A phenylalanine on a helix of the target, an sce7726 family protein from Enterobacterales, formed the landmark of the site, with hydrophobic side chains of an 82-residue minibinder gathered around it. The site continued across a strand carrying acidic residues to a C-terminal helix rich in leucine and isoleucine. All structures and outcomes described here were computational predictions, and none was measured in an experiment.

Target sequence: MNIKEKMLESAIKALVIKGIFLKENNATDISNNFVIDEFSVANFSRRVDLIHSRNDKIFAYEIKSEFDSLSRLKGQVDEYLTHFDKVTVVAAPRHIDKALLLTPKHVAVWEVAGSKLKIVRRGKILPITDKMKFIRMMTLIELLSLAKKSNIEIKDKKRKIVELSLLSIPTKYLREEAINNLKIRYSKREVNYYDANNYNNYGQSGKAEPRKKILQTRNIDSLIHAIEKL

Starting binder sequence: SLIKEVEELIEKVEKEEGSYSELAKELFNIAIKLLEEKGADKNKIRILNISGLLQQFAYKDSEEIREGMISVLKKIKKVLKE

In silico complex, binder last:
Amino acid sequence: MNIKEKMLESAIKALVIKGIFLKENNATDISNNFVIDEFSVANFSRRVDLIHSRNDKIFAYEIKSEFDSLSRLKGQVDEYLTHFDKVTVVAAPRHIDKALLLTPKHVAVWEVAGSKLKIVRRGKILPITDKMKFIRMMTLIELLSLAKKSNIEIKDKKRKIVELSLLSIPTKYLREEAINNLKIRYSKREVNYYDANNYNNYGQSGKAEPRKKILQTRNIDSLIHAIEKL
Amino acid sequence: SLIKEVEELIEKVEKEEGSYSELAKELFNIAIKLLEEKGADKNKIRILNISGLLQQFAYKDSEEIREGMISVLKKIKKVLKE
């Protein structure tokens, strides 16, 4: 591990996050704005440097510092485009010309030099429409909870079977649930590993609570709990 | 200095000098400055995301939100001193 490379990556992430929130997010509703670094999901073998969610869209950022090569960039971007609504390459100045050549026009390219961030190509949002992409962003526990809320009977709790059972849910709802579950999962300091991978008690739980009766204060309580865990 | 900005905002929140929405917006900007000064890692990104949630709920003007803002600011101050 190179300490200089790690400190540079951390500084570039901070510049990207500043750019996300101070230049692009003057929207009236920031309630679904959140950032996740080193993102990974069950069926995604790559770790994404940074994702940002805004307005029920998910944006991926690939960081190529002066210490990185671009040898894997095309493959990374091609895969990210199948999972995320927009992809941005954030690159050191020496990488810009090649990054523009290796990536399609709808991929944004940002230049990072020192403490400065410059948009070289804006790119486009191309929304993901494949339901399975949203389903595969959720843990088995989250999928089982969604099935219960949607009154979909799950007779076999094997992940693949559960995923297929949820294809009847509209894409818009799957997107919203996947993003909300990411927000909850990644805002907690201590992720309960057994909750993410354990489904043993879902079929035996009592009656589902009606979802409409308990929501007024729940988000505040979750927030106060998260602050206590800082 | 950012530490001084943090201390000043703690006082403003304790004295309720402004709406909680305005104070929470100042807190979120301080969280951005924390990342800018110290770099981004998992813990500091959690602080930023929690600061955004505080801003989302600050319209309620509740004691829980006020206490939450002070707690996050004290955590930021602690991180700045590391």

In the starting model, binder helix 2 lay against that phenylalanine, Phe21, and its neighbors Ile17 and Lys18. Helix 3 met the target strand around Val35 and, together with helix 4, the C-terminal stretch from Ile220 to Leu230. Each step introduced binder mutations into the running best, initially the starting design.

## Step 1: Gln56Val

Gln56, on binder helix 3, rested against target Ser31. Its replacement by valine gave a large predicted loss, and the binder could no longer be placed reliably. A short, β-branched side chain may have suited neither the helix nor this polar contact.

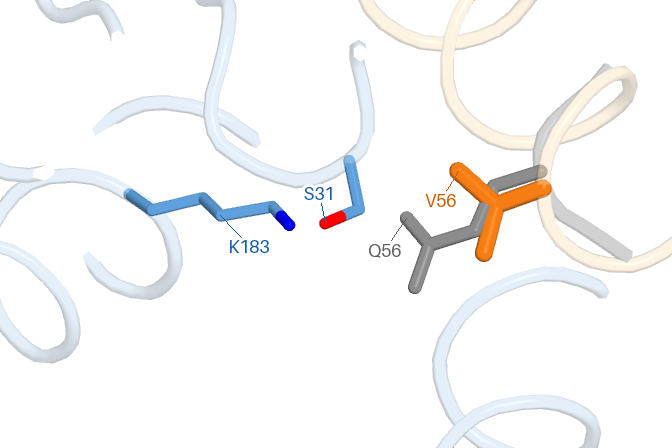
Gln56Val overlaid on the earlier pose near target Ser31 and Lys183, with the old side chain gray, the new one orange and target residues blue. Here and below, any dashes link polar atoms that lie close in one sampled model; the text counts only contacts that most of the models share.

## Step 2: Asn49Asp

Aspartate replaced helix 3 Asn49, which touched target Phe34 and hydrogen-bonded to the Val35 backbone. The modelled interface deteriorated sharply, leaving no dependable pose. Aspartate has nearly the same shape but lacks the amide donor, so it probably sacrificed that bond while adding negative charge near target Asp37.

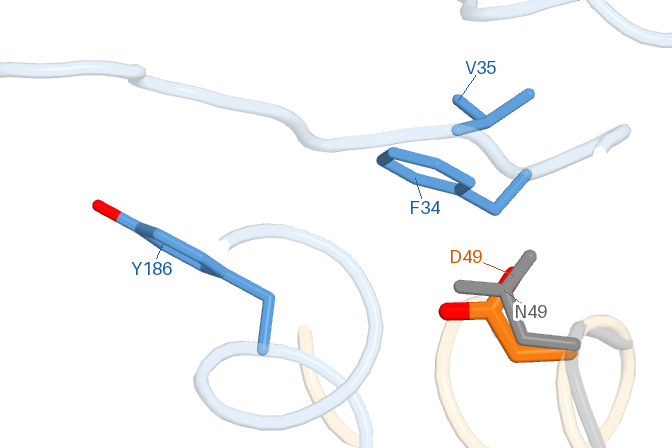
Asn49Asp overlaid on the earlier pose, with target Phe34, Val35 and Tyr186.

## Step 3: Leu54Lys/Lys75Ile

Leu54 on helix 3 contacted target Leu223 and Ile227, while Lys75 on helix 4 lay against Leu230. Mutating them to lysine and isoleucine, respectively, was computed to be strongly unfavorable. The binder's position became uncertain, plausibly because a charge had entered a hydrophobic contact, although the two mutations were not separated.

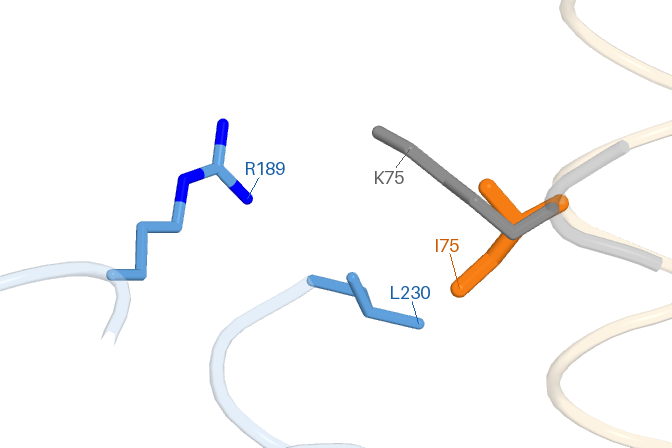
Lys75Ile overlaid on the earlier pose, with target Arg189 and Leu230.

## Step 4: Gly39Val/Glu64Leu

Loop residue Gly39, which grazed target Ser10 and Ala14, became valine, and helix 4 Glu64, which touched target Ile224, became leucine. A large predicted loss followed, with no well-defined complex. The loop may have needed glycine's backbone freedom, but Glu64Leu could also have been responsible.

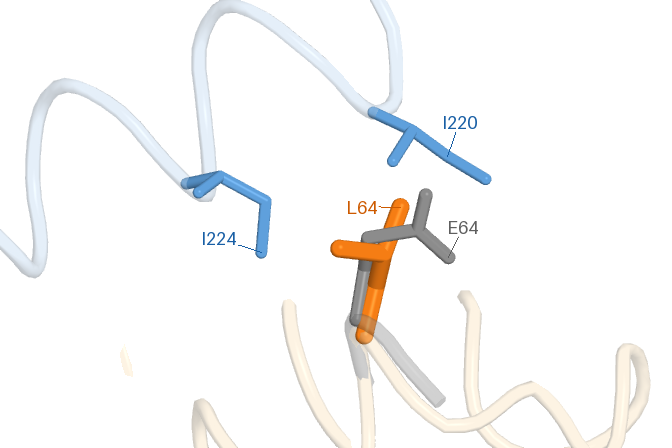
Glu64Leu with target Ile220 and Ile224.

## Step 5: Ile32Leu

On helix 2, Ile32 met target Lys18 and Phe21. The modelled interface improved with leucine in its place, and this variant became the running best. Leu32 retained only the Phe21 contact. Moving the branch point away from the backbone may have favored the helix or eased the fit against the ring.

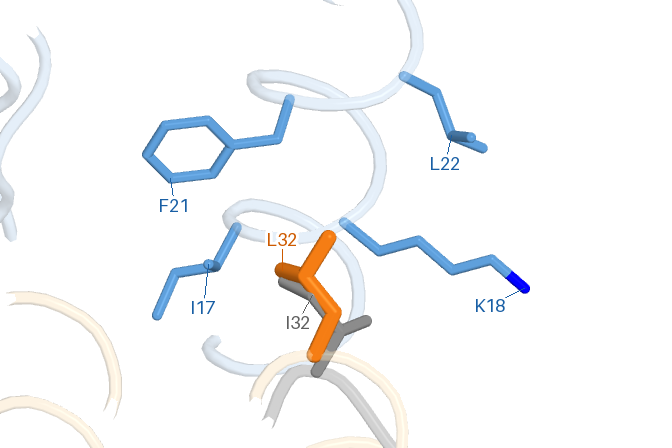
Ile32Leu with target Ile17, Lys18, Phe21 and Leu22.

## Step 6: Phe28Tyr/Ile47Leu

Helix 2 Phe28 lay against target Phe21 and Ile30, and helix 3 Ile47 only brushed Leu230. Changing them to tyrosine and leucine produced a predicted loss. Tyr28 kept the same partners and Leu47 engaged Leu230 more fully, so the contacts did not explain the result. A hydroxyl in nonpolar surroundings was one possible cost.

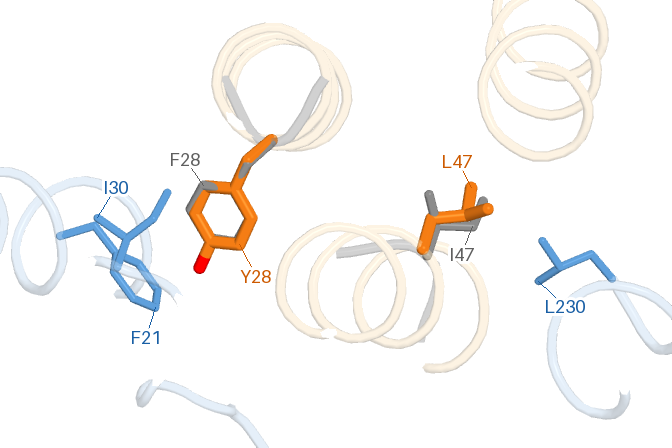
Phe28Tyr/Ile47Leu with target Phe21, Ile30 and Leu230.

## Step 7: Ile45Leu/Leu53Phe

Both mutations fell on helix 3, where Ile45 nestled among target Ile17, Val35 and Asp37, and Leu53 touched target Lys183 and Leu223. The pair was computed to be highly unfavorable, and no trustworthy pose emerged. Either altered branching at position 45 or the bulkier ring at 53 could have disrupted a close fit.

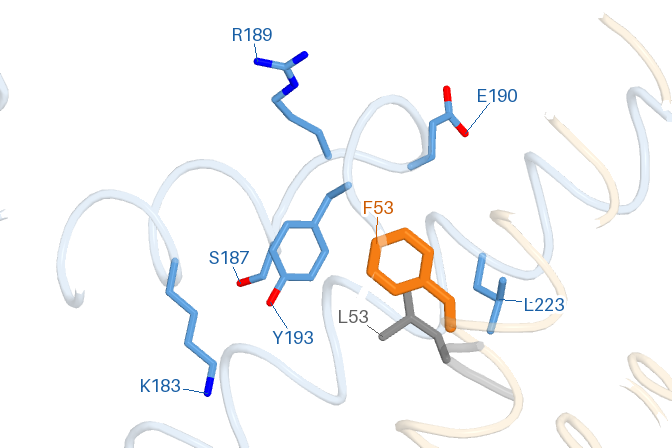
Leu53Phe with nearby target residues, including Lys183, Arg189 and Leu223.

## Step 8: Lys42Arg/Leu54Ala

On helix 3, Lys42 formed a salt bridge with target Asp37 and hydrogen-bonded to its backbone, while Leu54 covered target Leu223 and Ile227. With arginine and alanine at these positions, the modelled interface deteriorated severely and lacked a reliable arrangement. Arginine preserved the charge whereas alanine removed hydrophobic bulk, casting suspicion on the loss of Leu54, as in step 3, without isolating it.

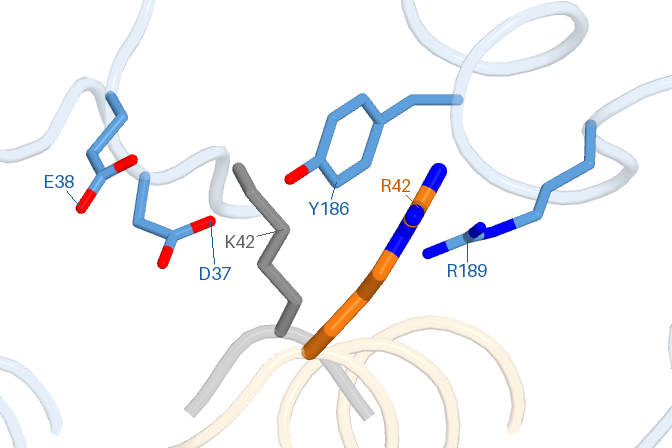
Lys42Arg overlaid on the earlier pose, with target Asp37, Glu38, Tyr186 and Arg189.

## Step 9: Gln55Tyr/Phe57Ile

Further along helix 3, Gln55 contacted target Ile30 and Ser31, and Phe57 contacted target Asn219, Ile220 and Leu223. Substituting tyrosine and isoleucine yielded a predicted gain, and both joined Leu32 in the running best. Tyr55 kept the glutamine's partners, while Ile57 kept Ile220 and Leu223. A broader surface over Ile30 or a neater aliphatic fit against the C-terminal helix may have helped, but neither mutation could be credited alone.

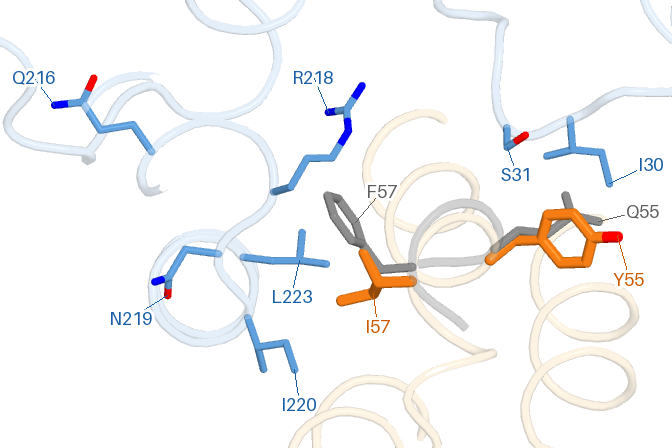
Gln55Tyr/Phe57Ile with target residues including Ile30, Ser31, Ile220 and Leu223.

## Step 10: Glu36Arg/Ile50Leu

Arginine replaced helix 2 Glu36, the salt-bridge partner of target Lys18, and leucine replaced helix 3 Ile50, which sat against target Ala226, Ile227 and Leu230. The predicted loss was large. Arg36 now placed positive charge beside Lys18, and although Leu50 added target Leu223, the binder shifted, parting Asn49 from target Phe34 and Tyr55 from target Ser31. Repulsion was a likely contributor, though not tested separately.

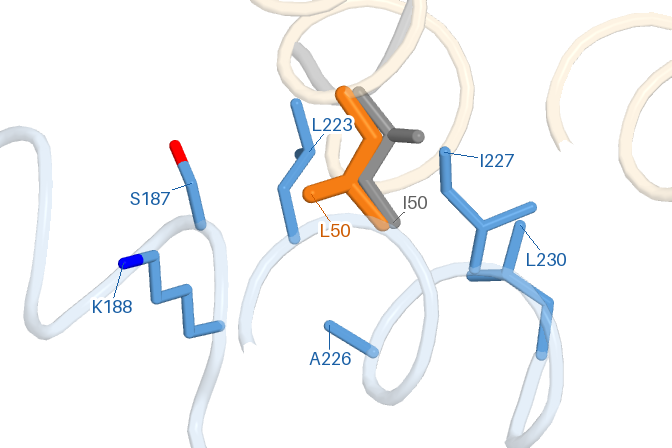
Ile50Leu with target residues including Leu223, Ala226, Ile227 and Leu230.

## Step 11: Leu53Gln

Helix 3 Leu53, in contact with target Lys183 and Leu223, was changed to glutamine. This was computed to be unfavorable. Gln53 retained Leu223 and hydrogen-bonded to target Arg189, and Tyr55 reached target Asn26 and Ala27, but hydrogen bonds to target Ser10 and Ala226 and the Phe34 contact were lost. The new polar bond apparently did not repay these losses and the reduced hydrophobic surface.

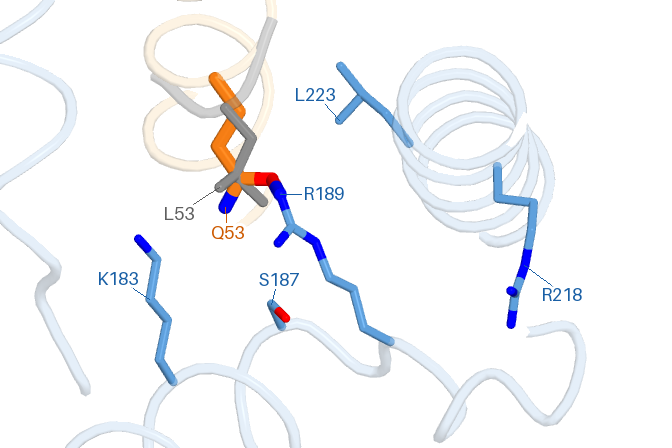
Leu53Gln with target residues including Lys183, Arg189 and Leu223.

## Step 12: Lys42Arg

Lys42, salt-bridged to target Asp37 from the start of helix 3, was mutated to arginine, this time alone. The modelled interface improved, and the mutation entered the running best. Arg42 kept the salt bridge, hydrogen-bonded to the Asp37 backbone, and both lay against and hydrogen-bonded to target Tyr186. Binder Ile45 and Arg46 also engaged Tyr186, the latter giving up its bond to target Ala226, and binder Lys25 reached the backbone of target Asn25. The broad guanidinium group probably bridged Asp37 and Tyr186 better than lysine could, further implicating Leu54Ala in step 8.

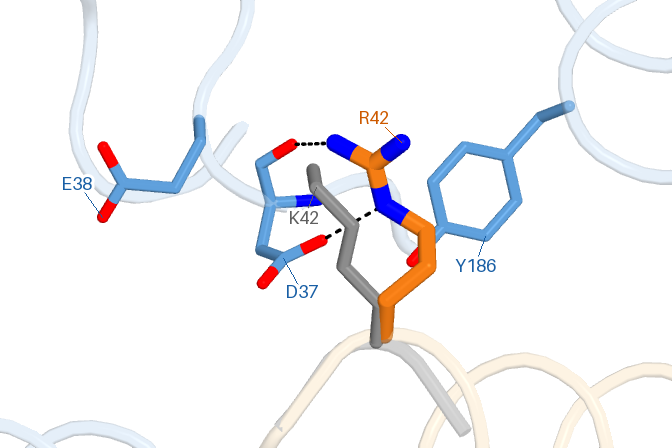
Lys42Arg with target Asp37, Glu38 and Tyr186.

## Step 13: Phe28Met/Asn29Lys

On helix 2, Phe28 touched target Phe21 and Ile30, whereas Asn29 had no consistent partner. Introducing methionine and lysine caused a large predicted loss. Met28 retained only Ile30, Lys29 stayed unengaged, and Arg42 and Lys25 lost their links to target Tyr186 and Asn25. Removing the aromatic contact with Phe21 seemed the likelier cause, although Asn29Lys may have contributed.

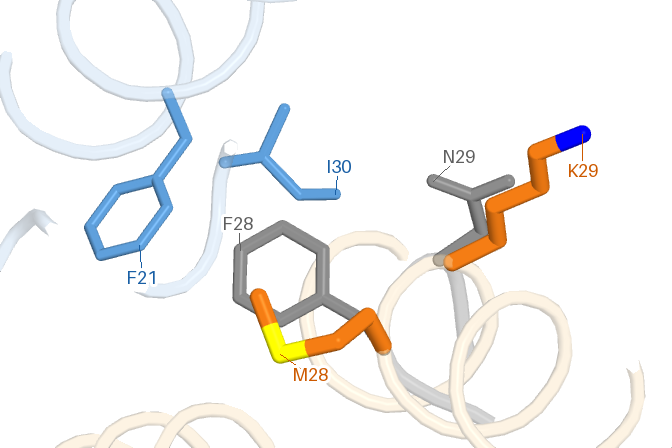
Phe28Met/Asn29Lys with target Phe21 and Ile30.

## Step 14: Tyr59Lys

Lysine replaced Tyr59, a helix 3 residue without persistent target contact. The modelled interface deteriorated greatly. Lys59 found no partner either, yet the links from Arg42 to target Tyr186 and from Lys25 to target Asn25 again disappeared. Direct contacts offered no explanation; the tyrosine may have supported the binder's own fold.

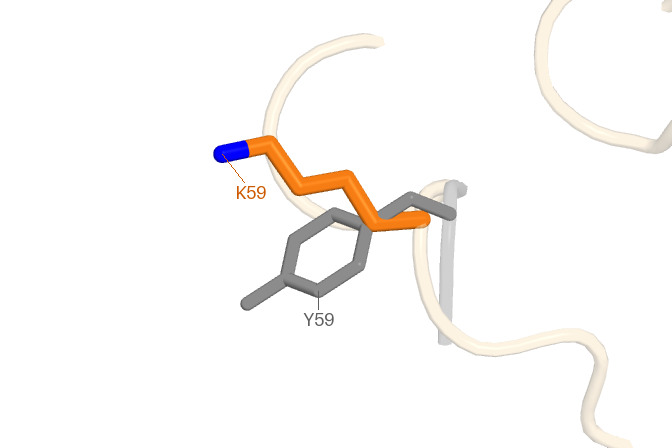
Tyr59Lys, with the old binder overlaid on the new pose and no target residue near enough to draw.

## Step 15: Ala40Gly

Ala40, in the loop between helices 2 and 3, shared a backbone hydrogen bond with target Ser10 and touched Lys13 and Ala14. Trimming it to glycine was computed to be strongly unfavorable. Gly40 held no lasting contact, the binder moved, and Arg42 lost its hold on target Tyr186 and the Asp37 backbone. The methyl group probably both seated the loop and limited its flexibility.

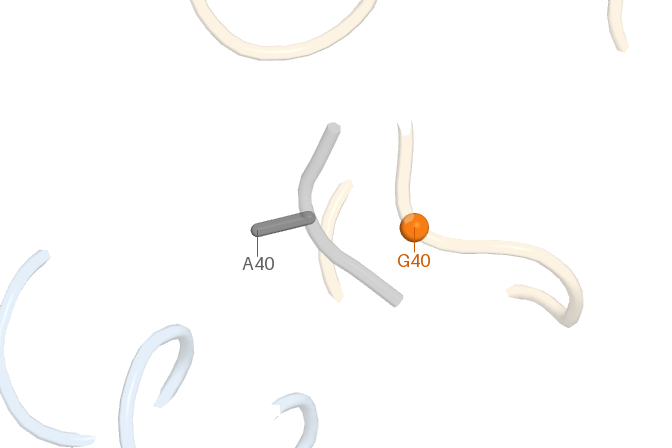
Ala40Gly, with the old binder overlaid on the new pose and no target residue within drawing range.

## Step 16: Lys38Glu/Ile57Val

Helix 2 Lys38, which had no regular target partner, became glutamate, and helix 3 Ile57, which met target Ile220 and Leu223, became valine. The result was a large predicted loss. Val57 reached only Ile220, and Arg42 and Ile45 separated from target Tyr186. The shorter side chain may have loosened the fit, but an indirect effect of the charge reversal could not be excluded.

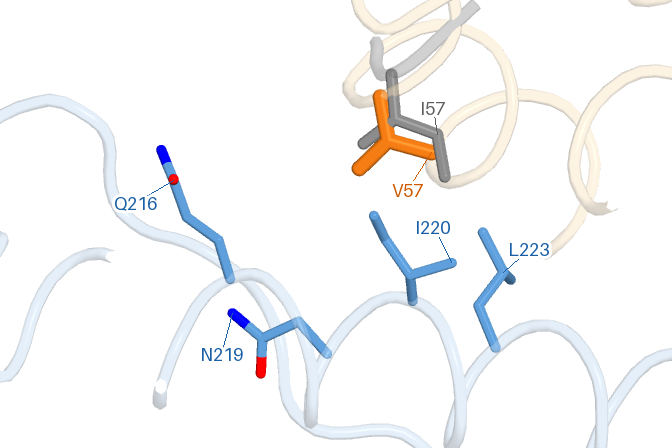
Ile57Val with target Gln216, Asn219, Ile220 and Leu223.

## The final design and the target's preferences

The best design overall came from step 12 and carried Ile32Leu/Lys42Arg/Gln55Tyr/Phe57Ile, a large predicted gain over the start, with a confidently modelled interface.

Final binder sequence: SLIKEVEELIEKVEKEEGSYSELAKELFNIALKLLEEKGADRNKIRILNISGLLYQIAYKDSEEIREGMISVLKKIKKVLKE

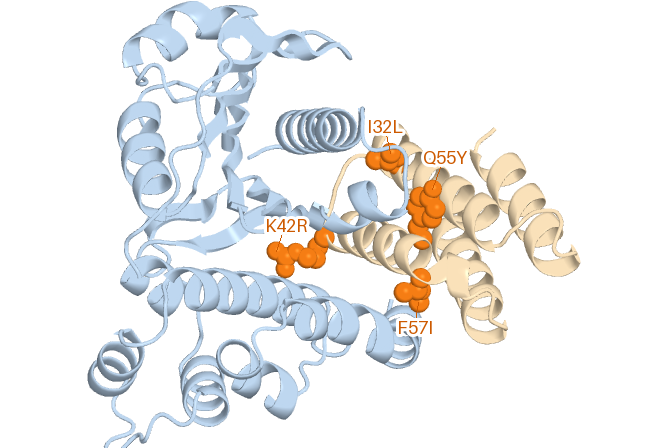
The final complex, with the target pale blue, the binder pale orange and side chains differing from the start as orange spheres.

The predictions favored two hydrophobic patches joined by specific polar contacts. Around target Phe21 and Ile30, they preferred binder phenylalanine at 28 and leucine at 32. Along the target's C-terminal helix, they preferred large aliphatic side chains at 50, 53, 54 and 57, with Ile57 tested only alongside Tyr55. Between the patches, Ile45 and the Asn49 amide met the target strand, and arginine at 42 linked target Asp37 to Tyr186. An acid at 36 complemented target Lys18, and alanine at 40 anchored the loop.

Single mutations argued against valine at 56, aspartate at 49, glutamine at 53, glycine at 40 and lysine at 59, although that last position lay outside the interface. Less conclusively, paired mutations suggested that predicted binding was best preserved by avoiding charged or small residues at 54, positive charge facing target Lys18, and replacement of the phenyl ring at 28.